# Editing a nanobody against a Thermus alpha/beta hydrolase

The target is an alpha/beta hydrolase from Thermus: MRRAGYLHLYGLNLVFDRVGKGPPVLLVAEEASRWPEALPEGYAFYLLDLPGYGRTEGPRMAPEELAHFVAGFAVMMNLGAPWVLLRGLGLALGPHLEALGLRALPAEGVEVAEVLSSKLSYGNIDLGGNL

The starting nanobody, numbered sequentially rather than by an antibody scheme: QGQLVESGGGLVQPGGSLRLSCADAGDIFILDTLAWYRQAPGKERELVARILGDVLIRYADFVKGRFTISRDNAKSTLYLQMNSLKPEDTAMYYCARLELDVALFSLKTYWGQGTRVTVSA

Predicted starting complex, target first:
């Protein structure tokens, strides 16, 4: 069952949903409702509403600034360097998240379970995601 | 605006080591992105390393494990440990603080004055 939370971050109250247990994974699109209700077991998913979208009030920002919110979330929630899956607006954040030390994968049009499966590089999937 | 002051540059032989420091007169906030950049004569400034928090670290490809970025928030100080120095590392080294000001919708970069590193061939 998804549970809503919020984090005060860079002067805004960023709203997110959390579901599951295990290594943390961030799901980043415009807002949490862009992701399917059914998510694979074995991970702790954090589904973000970016500033200006969904439940997170705030100004519209460029992808680089939005990537700082995502990275700041990981820092303040003490998640290490979790994998970040990207859809919609989130796709534009990819290069900026990599520049900030996060690993990001596009997940548009692909099941979340498939992106996280062993078909991807094993070593990179396990970055900082240890709890 | 806090002022960034670099130190620790100097002349070193190839294969040598230097430790650069960057002090901020103000406090370093854990959510500030801190970075080292370098600029060789006639070249554009390029990223060397970036750190956000204590675990989100990115190195330029040319670093190849030779440099280590770190921060000490209690001392408001950023560090760059440089080992296995090469003549190609000769440059002015600048620290930077990247501040996200969401009220202004902008990411601002504050620069230090730089410290010179010379690796003699």
């Amino acid at each position: 069952m998804r549970r809503a939370g919020y984090l005060h971050l860079y002067g805004l109250n960023l709203v997110f949903d959390r579901v599951g247990k295990g290594p943390p994974v961030l799901l980043v699109a415009e807002e949490a409702s862009r992701w399917p209700e059914a998510l694979p077991e074995g991970y702790a998913f954090y589904l973000l509403d970016l500033p200006g979208y969904g439940r997170t009030e705030g100004p519209r920002m460029a992808p680089e600034e939005l990537a700082h919110f995502v990275a700041g979330f990981a820092v303040m929630m003490n998640l290490g360097a979790p994998w970040v899956l990207l859809r919609g607006l989130g796709l534009a954040l990819g290069p900026h998240l990599e520049a900030l030390g996060l690993r990001a994968l596009p997940a548009e049009g692909v099941e979340v379970a498939e992106v996280l499966s062993s078909k991807l590089s094993y070593g990179n999937i396990d970055l900082g995601g240890n709890l | 605006q806090g002022q960034l002051v670099e130190s620790g540059g100097g002349l070193v032989q190839p294969g040598g080591s230097l430790r650069l420091s960057c002090a901020d007169a103000g406090d370093i906030f854990i959510l500030d992105t801190l970075a080292w950049y370098r600029q060789a004569p006639g070249k554009e400034r390029e990223l060397v390393a970036r750190i956000l928090g204590d675990v989100l670290i990115r190195y330029a490809d040319f670093v190849k494990g030779r440099f280590t970025i770190s921060r000490d928030n209690a001392k408001s100080t950023l560090y760059l440990q440089m080992n296995s120095l090469k003549p190609e590392d000769t440059a002015m080294y600048y620290c930077a603080r990247l501040e996200l000001d969401v009220a202004l919708f902008s990411l601002k970069t504050y620069w230090g004055q730089g410290t010179r590193v010379t690796v003699s061939a």

Every structure and every effect on binding described here is a computational prediction, not a measurement.

## Val55 to Ser and Leu56 to Tyr

Does changing Val55 to Ser and Leu56 to Tyr compromise recognition of the target? Yes, predicted recognition is badly compromised.

In the starting design, our first template, these CDR2 residues cover nonpolar surface: Val55 lies on the target's Gly80, and Leu56 on its Ala71, Val75, Ala81 and Leu102. The candidate has no reliable binding pose. Serine may be too polar or tyrosine too bulky, but their effects can't be separated.

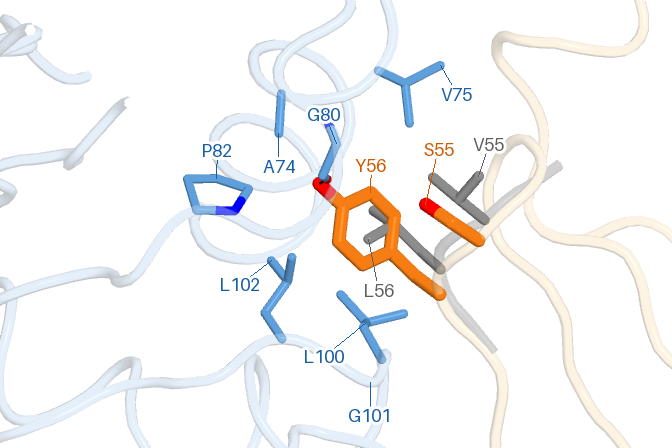
Val55 to Ser and Leu56 to Tyr near the target's Val75, Gly80 and Leu102, with old side chains gray, new ones orange and target residues blue. Here and below, any dashes link polar atoms that lie close in one sampled model; the text follows the consensus of the predictions, so the two can differ.

## Gly53 to Glu

If we change Gly53 to Glu, does binding go down? Yes, it is predicted to drop sharply.

Gly53, in CDR2, just grazes the target's Val75. Glutamate probably brings too much bulk and charge beside that hydrophobic residue, and the nanobody can no longer be placed with confidence.

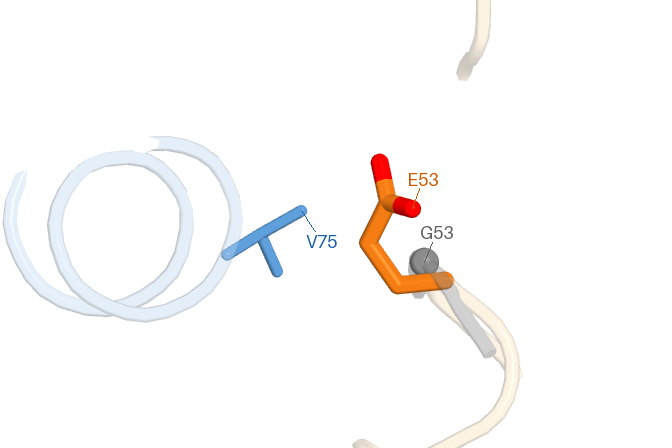
Gly53 to Glu, overlaid on the template's pose beside the target's Val75.

## Leu52 to Thr

Does Leu52 to Thr leave affinity intact? No, predicted affinity drops.

Leu52 of CDR2 rests against Ala71 in a target helix. The candidate's pose is uncertain, but the shorter, more polar threonine plausibly covers that small nonpolar patch less well.

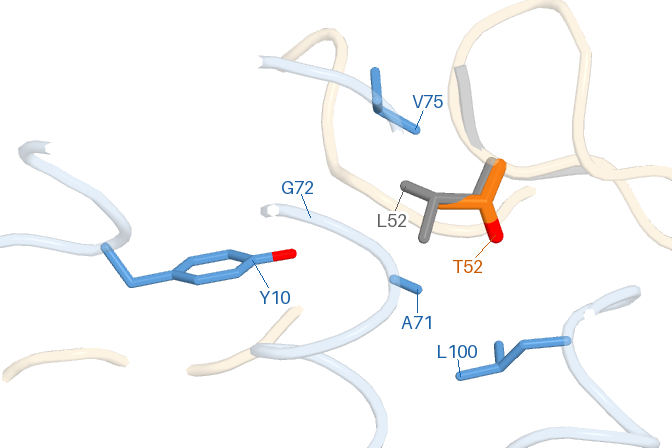
Leu52 to Thr near the target's Ala71, Gly72 and Val75.

## Phe105 to Gly

Does Phe105 to Gly damage binding? It doesn't; modelled binding improves, and this candidate becomes the template.

The phenylalanine, in CDR3, lies against the target's Pro59. Glycine only brushes the target's Met61 and Glu65, while the binder's Val102 takes over the Pro59 contact and its Leu107 stops packing against Glu65. Removing the ring may let the loop settle more comfortably.

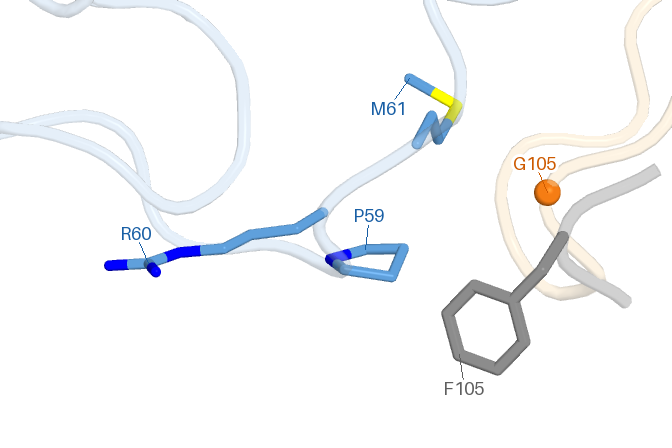
Phe105 to Gly beside the target's Pro59, Arg60 and Met61.

## Leu107 to Arg

Does Leu107 to Arg compromise recognition? Yes, recognition is predicted to weaken.

Leu107 in CDR3 sits on the target's helical Glu64 and His68. Arginine keeps both contacts, reaches Glu65 and forms a salt bridge with Glu64. Elsewhere, the binder's Arg58 loses its hydrogen bond to the backbone of the target's Glu98. The salt bridge may not repay the cost of pulling charged groups away from water.

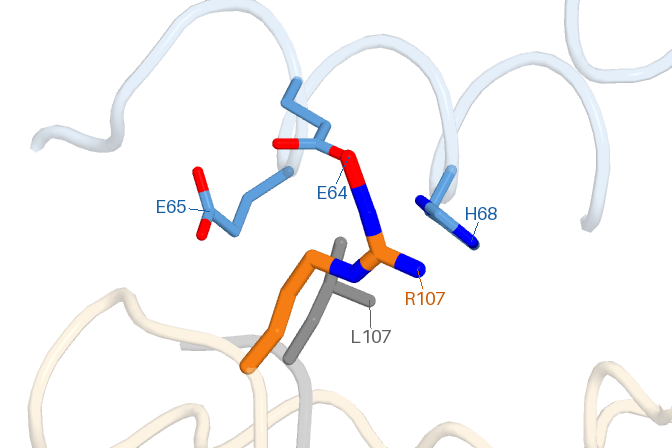
Leu107 to Arg with the target's Glu64, Glu65 and His68.

## Gly53 to Ala and Val55 to Leu

If we introduce Gly53 to Ala with Val55 to Leu, does binding go down? Yes, computed binding falls steeply.

Both edits enlarge CDR2 where it approaches the target's Val75 and Gly80, and no dependable pose emerges. Crowding at position 53 would fit the earlier glutamate result, although the leucine could also be responsible.

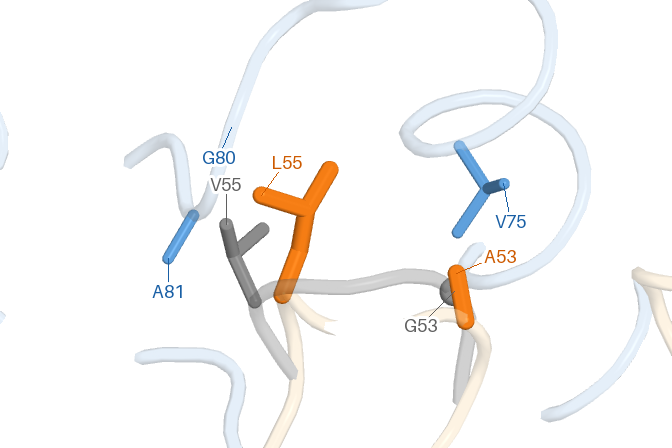
Gly53 to Ala and Val55 to Leu near the target's Val75, Gly80 and Ala81.

## Leu31 to Trp

Does Leu31 to Trp leave affinity intact? No, expected affinity drops a long way.

Leu31 of CDR1 nestles among the target's Leu9, Tyr10, Gly72, Val75 and Met76, and its backbone hydrogen-bonds to Tyr10. With tryptophan, the pose is unresolved. The ring is hydrophobic but probably too large for this pocket.

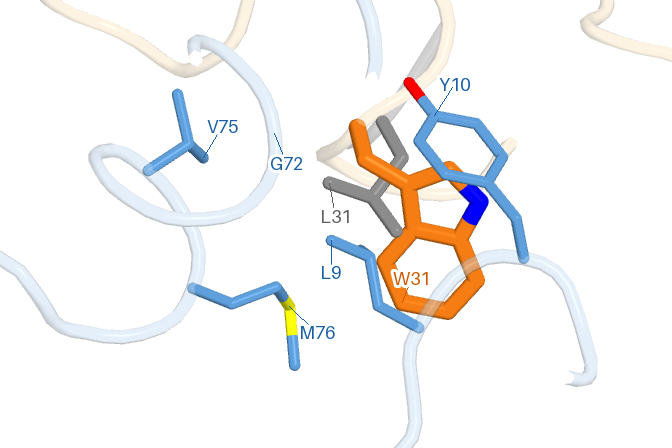
Leu31 to Trp among the target's Leu9, Tyr10, Gly72, Val75 and Met76.

## Leu31 to Arg and Leu107 to Tyr

Does pairing Leu31 to Arg with Leu107 to Tyr damage binding? It does; predicted binding suffers heavily.

In the template's pose, arginine would put a charge in the hydrophobic pocket, and tyrosine would add bulk by the target's Glu64 and His68. The candidate has no convincing pose of its own. The buried charge is the likelier problem, though neither edit is tested alone.

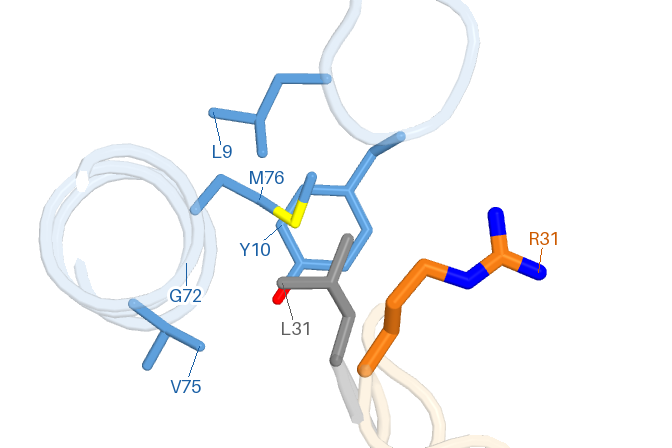
Leu31 to Arg, overlaid on the template's pose near the target's Tyr10, Val75 and Met76.

## Val55 to Met

Does Val55 to Met compromise recognition? Yes, modelled recognition declines.

Methionine touches the target's Gly80 just as valine does, and over in CDR3 the binder's Leu100 loses contact with the target's Phe69. The longer side chain finds no new partner, so its extra flexibility may simply be a cost.

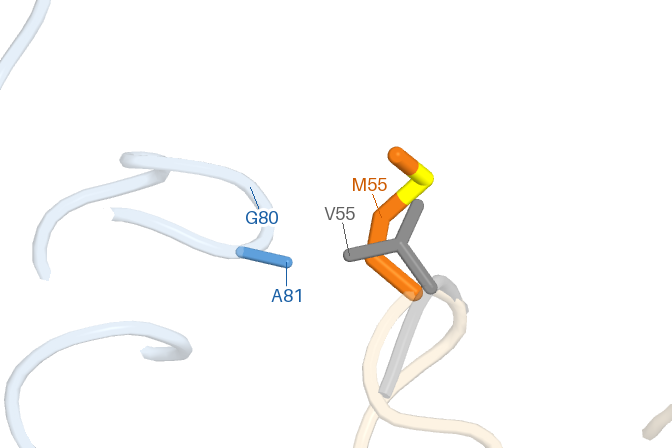
Val55 to Met beside the target's Gly80 and Ala81.

## Gly105 to Tyr

If we change Gly105 to Tyr, does binding go down? Yes, it drops in the prediction.

Where glycine hardly meets the target, tyrosine lies against Leu12, Pro59, Met61 and Phe69, and the binder's Leu107 regains Glu65. However, the binder's Val102 loses Leu12 and Pro59, and its Arg58 loses the hydrogen bond to Glu98. As with phenylalanine, a ring here seems to compete for surface that Val102 otherwise covers.

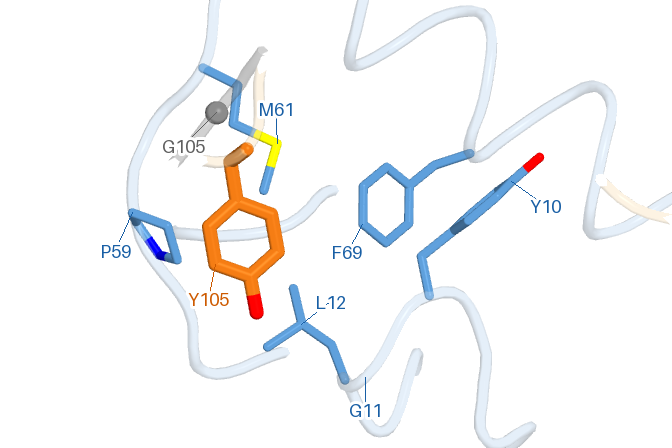
Gly105 to Tyr with the target's Leu12, Pro59, Met61 and Phe69.

## Leu100 to Ile

Does changing the binder's Leu100 to Ile leave affinity intact? No, computed affinity falls.

This CDR3 leucine contacts the target's Tyr10, Glu65 and Phe69. Isoleucine trades Glu65 for His68, and the backbone of the binder's Leu107 gains a hydrogen bond to Glu65. These contacts don't readily explain the loss.

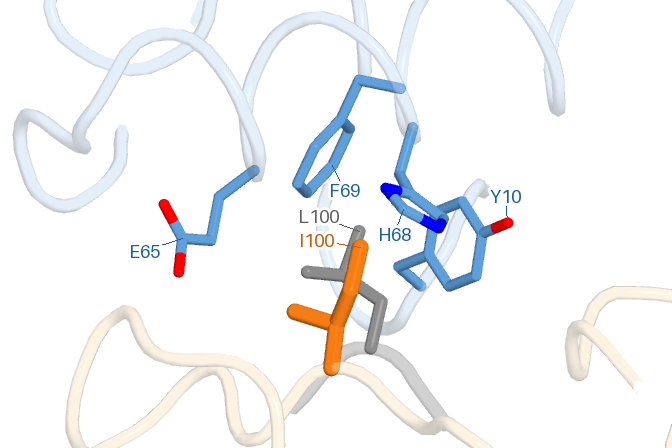
The binder's Leu100 to Ile among the target's Tyr10, Glu65, His68 and Phe69.

## Leu31 to Pro and Leu52 to Pro

Do Leu31 to Pro and Leu52 to Pro together damage binding? They do; modelled binding suffers severely.

The edits remove the leucines that fill the target's Tyr10 pocket and cover its Ala71, leaving no trustworthy pose. Proline also restricts the backbone and lacks an amide hydrogen, so either edit could distort its loop.

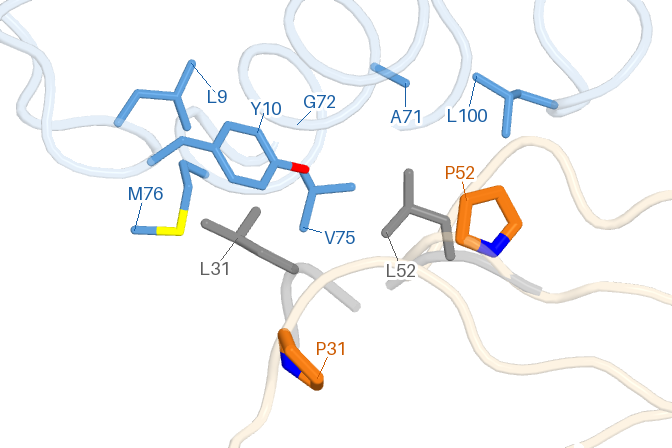
Leu31 to Pro and Leu52 to Pro, overlaid on the template's pose near the target's Tyr10, Ala71 and Val75.

## Arg58 to Val and Leu98 to Ile

Does combining Arg58 to Val with Leu98 to Ile compromise recognition? No, predicted recognition improves, and both edits join the template.

Arg58 in CDR2 hydrogen-bonds to the backbone of the target's Glu98 and touches its Ala99. Valine instead leans on the target's Leu100. In CDR3, Leu98 has no consistent target contact, whereas isoleucine skims His68. The binder's Leu107 also regains Glu65. A compact hydrophobic contact may suit position 58 better than a long charged side chain, but the gain belongs to the pair.

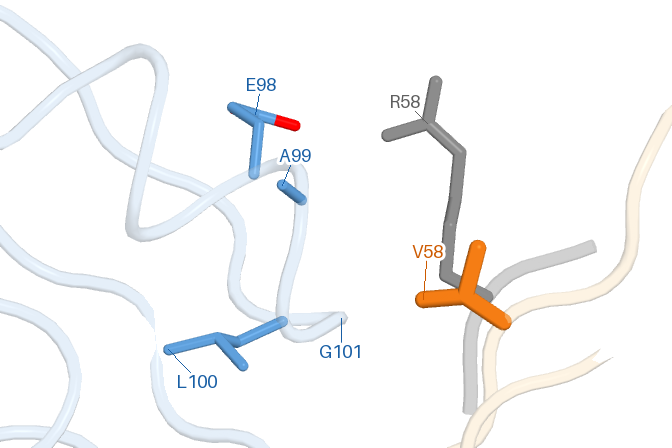
Arg58 to Val near the target's Glu98, Ala99 and Leu100.

## Phe29 to Ser

If we change Phe29 to Ser, does binding go down? No, it is predicted to rise substantially, and the edit is carried into the template.

Neither residue at this CDR1 position makes lasting contact with the target. Yet the binder's Thr33 now hydrogen-bonds to the target's His68, as it does in the starting design, and its Leu52 gains contact with the same histidine. The effect looks indirect: a small polar residue may let CDR1 adopt a better-fitting shape.

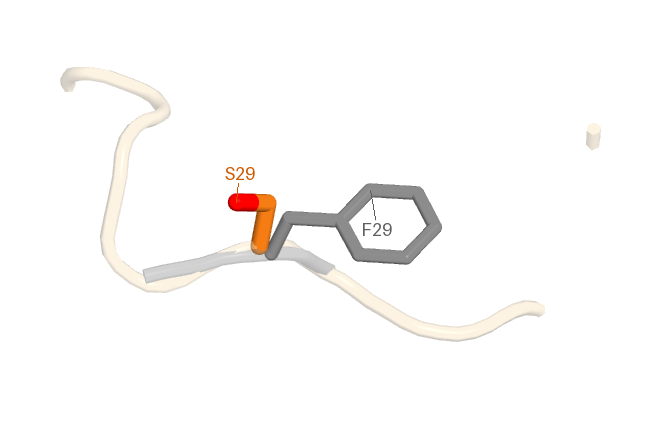
Phe29 to Ser, with no target residue close enough to be drawn.

## Leu31 to Asn

Does Leu31 to Asn leave affinity intact? No, predicted affinity plunges.

Asparagine keeps the backbone hydrogen bond to the target's Tyr10 and still touches Tyr10 and Met76, but gives up Leu9, Gly72 and Val75. The binder's Leu52 also loses His68. Since asparagine is close to leucine in size, the pocket appears to need nonpolar character as well as fit.

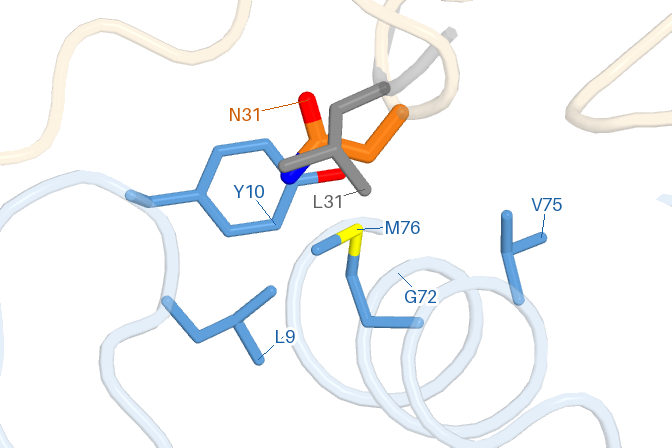
Leu31 to Asn among the target's Leu9, Tyr10, Gly72, Val75 and Met76.

## Leu56 to Ile

Does Leu56 to Ile damage binding? It does; computed binding suffers greatly.

Leucine spans the target's Ala71, Ala81 and Leu102. Isoleucine swaps the helical Ala71 for Gly101 in a loop, and the binder's Thr33 loses its hydrogen bond to His68. The side chains are isomers, so shape is the likely cause: branching nearer the backbone may shift how CDR2 sits.

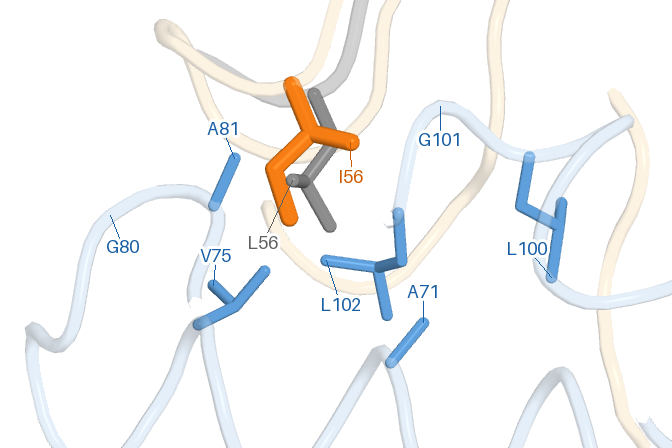
Leu56 to Ile near the target's Ala71, Ala81, Gly101 and Leu102.

## The final design

The best design is the Phe29 to Ser candidate, which also carries Arg58 to Val, Leu98 to Ile and Phe105 to Gly. It has a confidently modelled interface and is predicted to bind far better than the start.

Its sequence is: QGQLVESGGGLVQPGGSLRLSCADAGDISILDTLAWYRQAPGKERELVARILGDVLIVYADFVKGRFTISRDNAKSTLYLQMNSLKPEDTAMYYCARIELDVALGSLKTYWGQGTRVTVSA

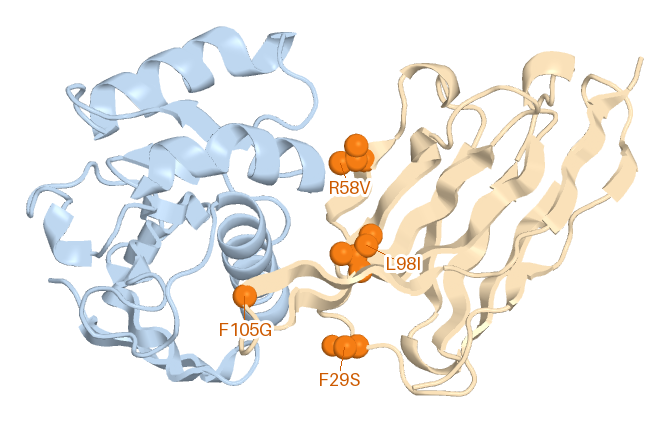
The final complex, with the target pale blue, the binder pale orange and side chains that differ from the start as orange spheres.

## What this target wants from a binder

The predictions favor aliphatic side chains fitted around the target's helical stretch from Glu64 to Met76. The binder's Leu31 fills the pocket by Tyr10, its Leu52 and Leu56 flank Ala71, and its Leu100 and Leu107 cover Glu65 and His68. Leucine beats every replacement tried at these positions, even isoleucine at 56 and 100. The binder's Ile30, Val55, Val58 and Val102 extend the nonpolar surface, while its Thr33 and Arg50 hydrogen-bond to the target's His68 and Ala99 backbone, respectively.

The predictions also favor small residues beside these contacts: glycine at binder positions 53 and 105, and serine at 29. They argue against polar or oversized residues at 31, a longer side chain at 55, aromatic rings at 105, and arginine at 107, even though it offers a salt bridge.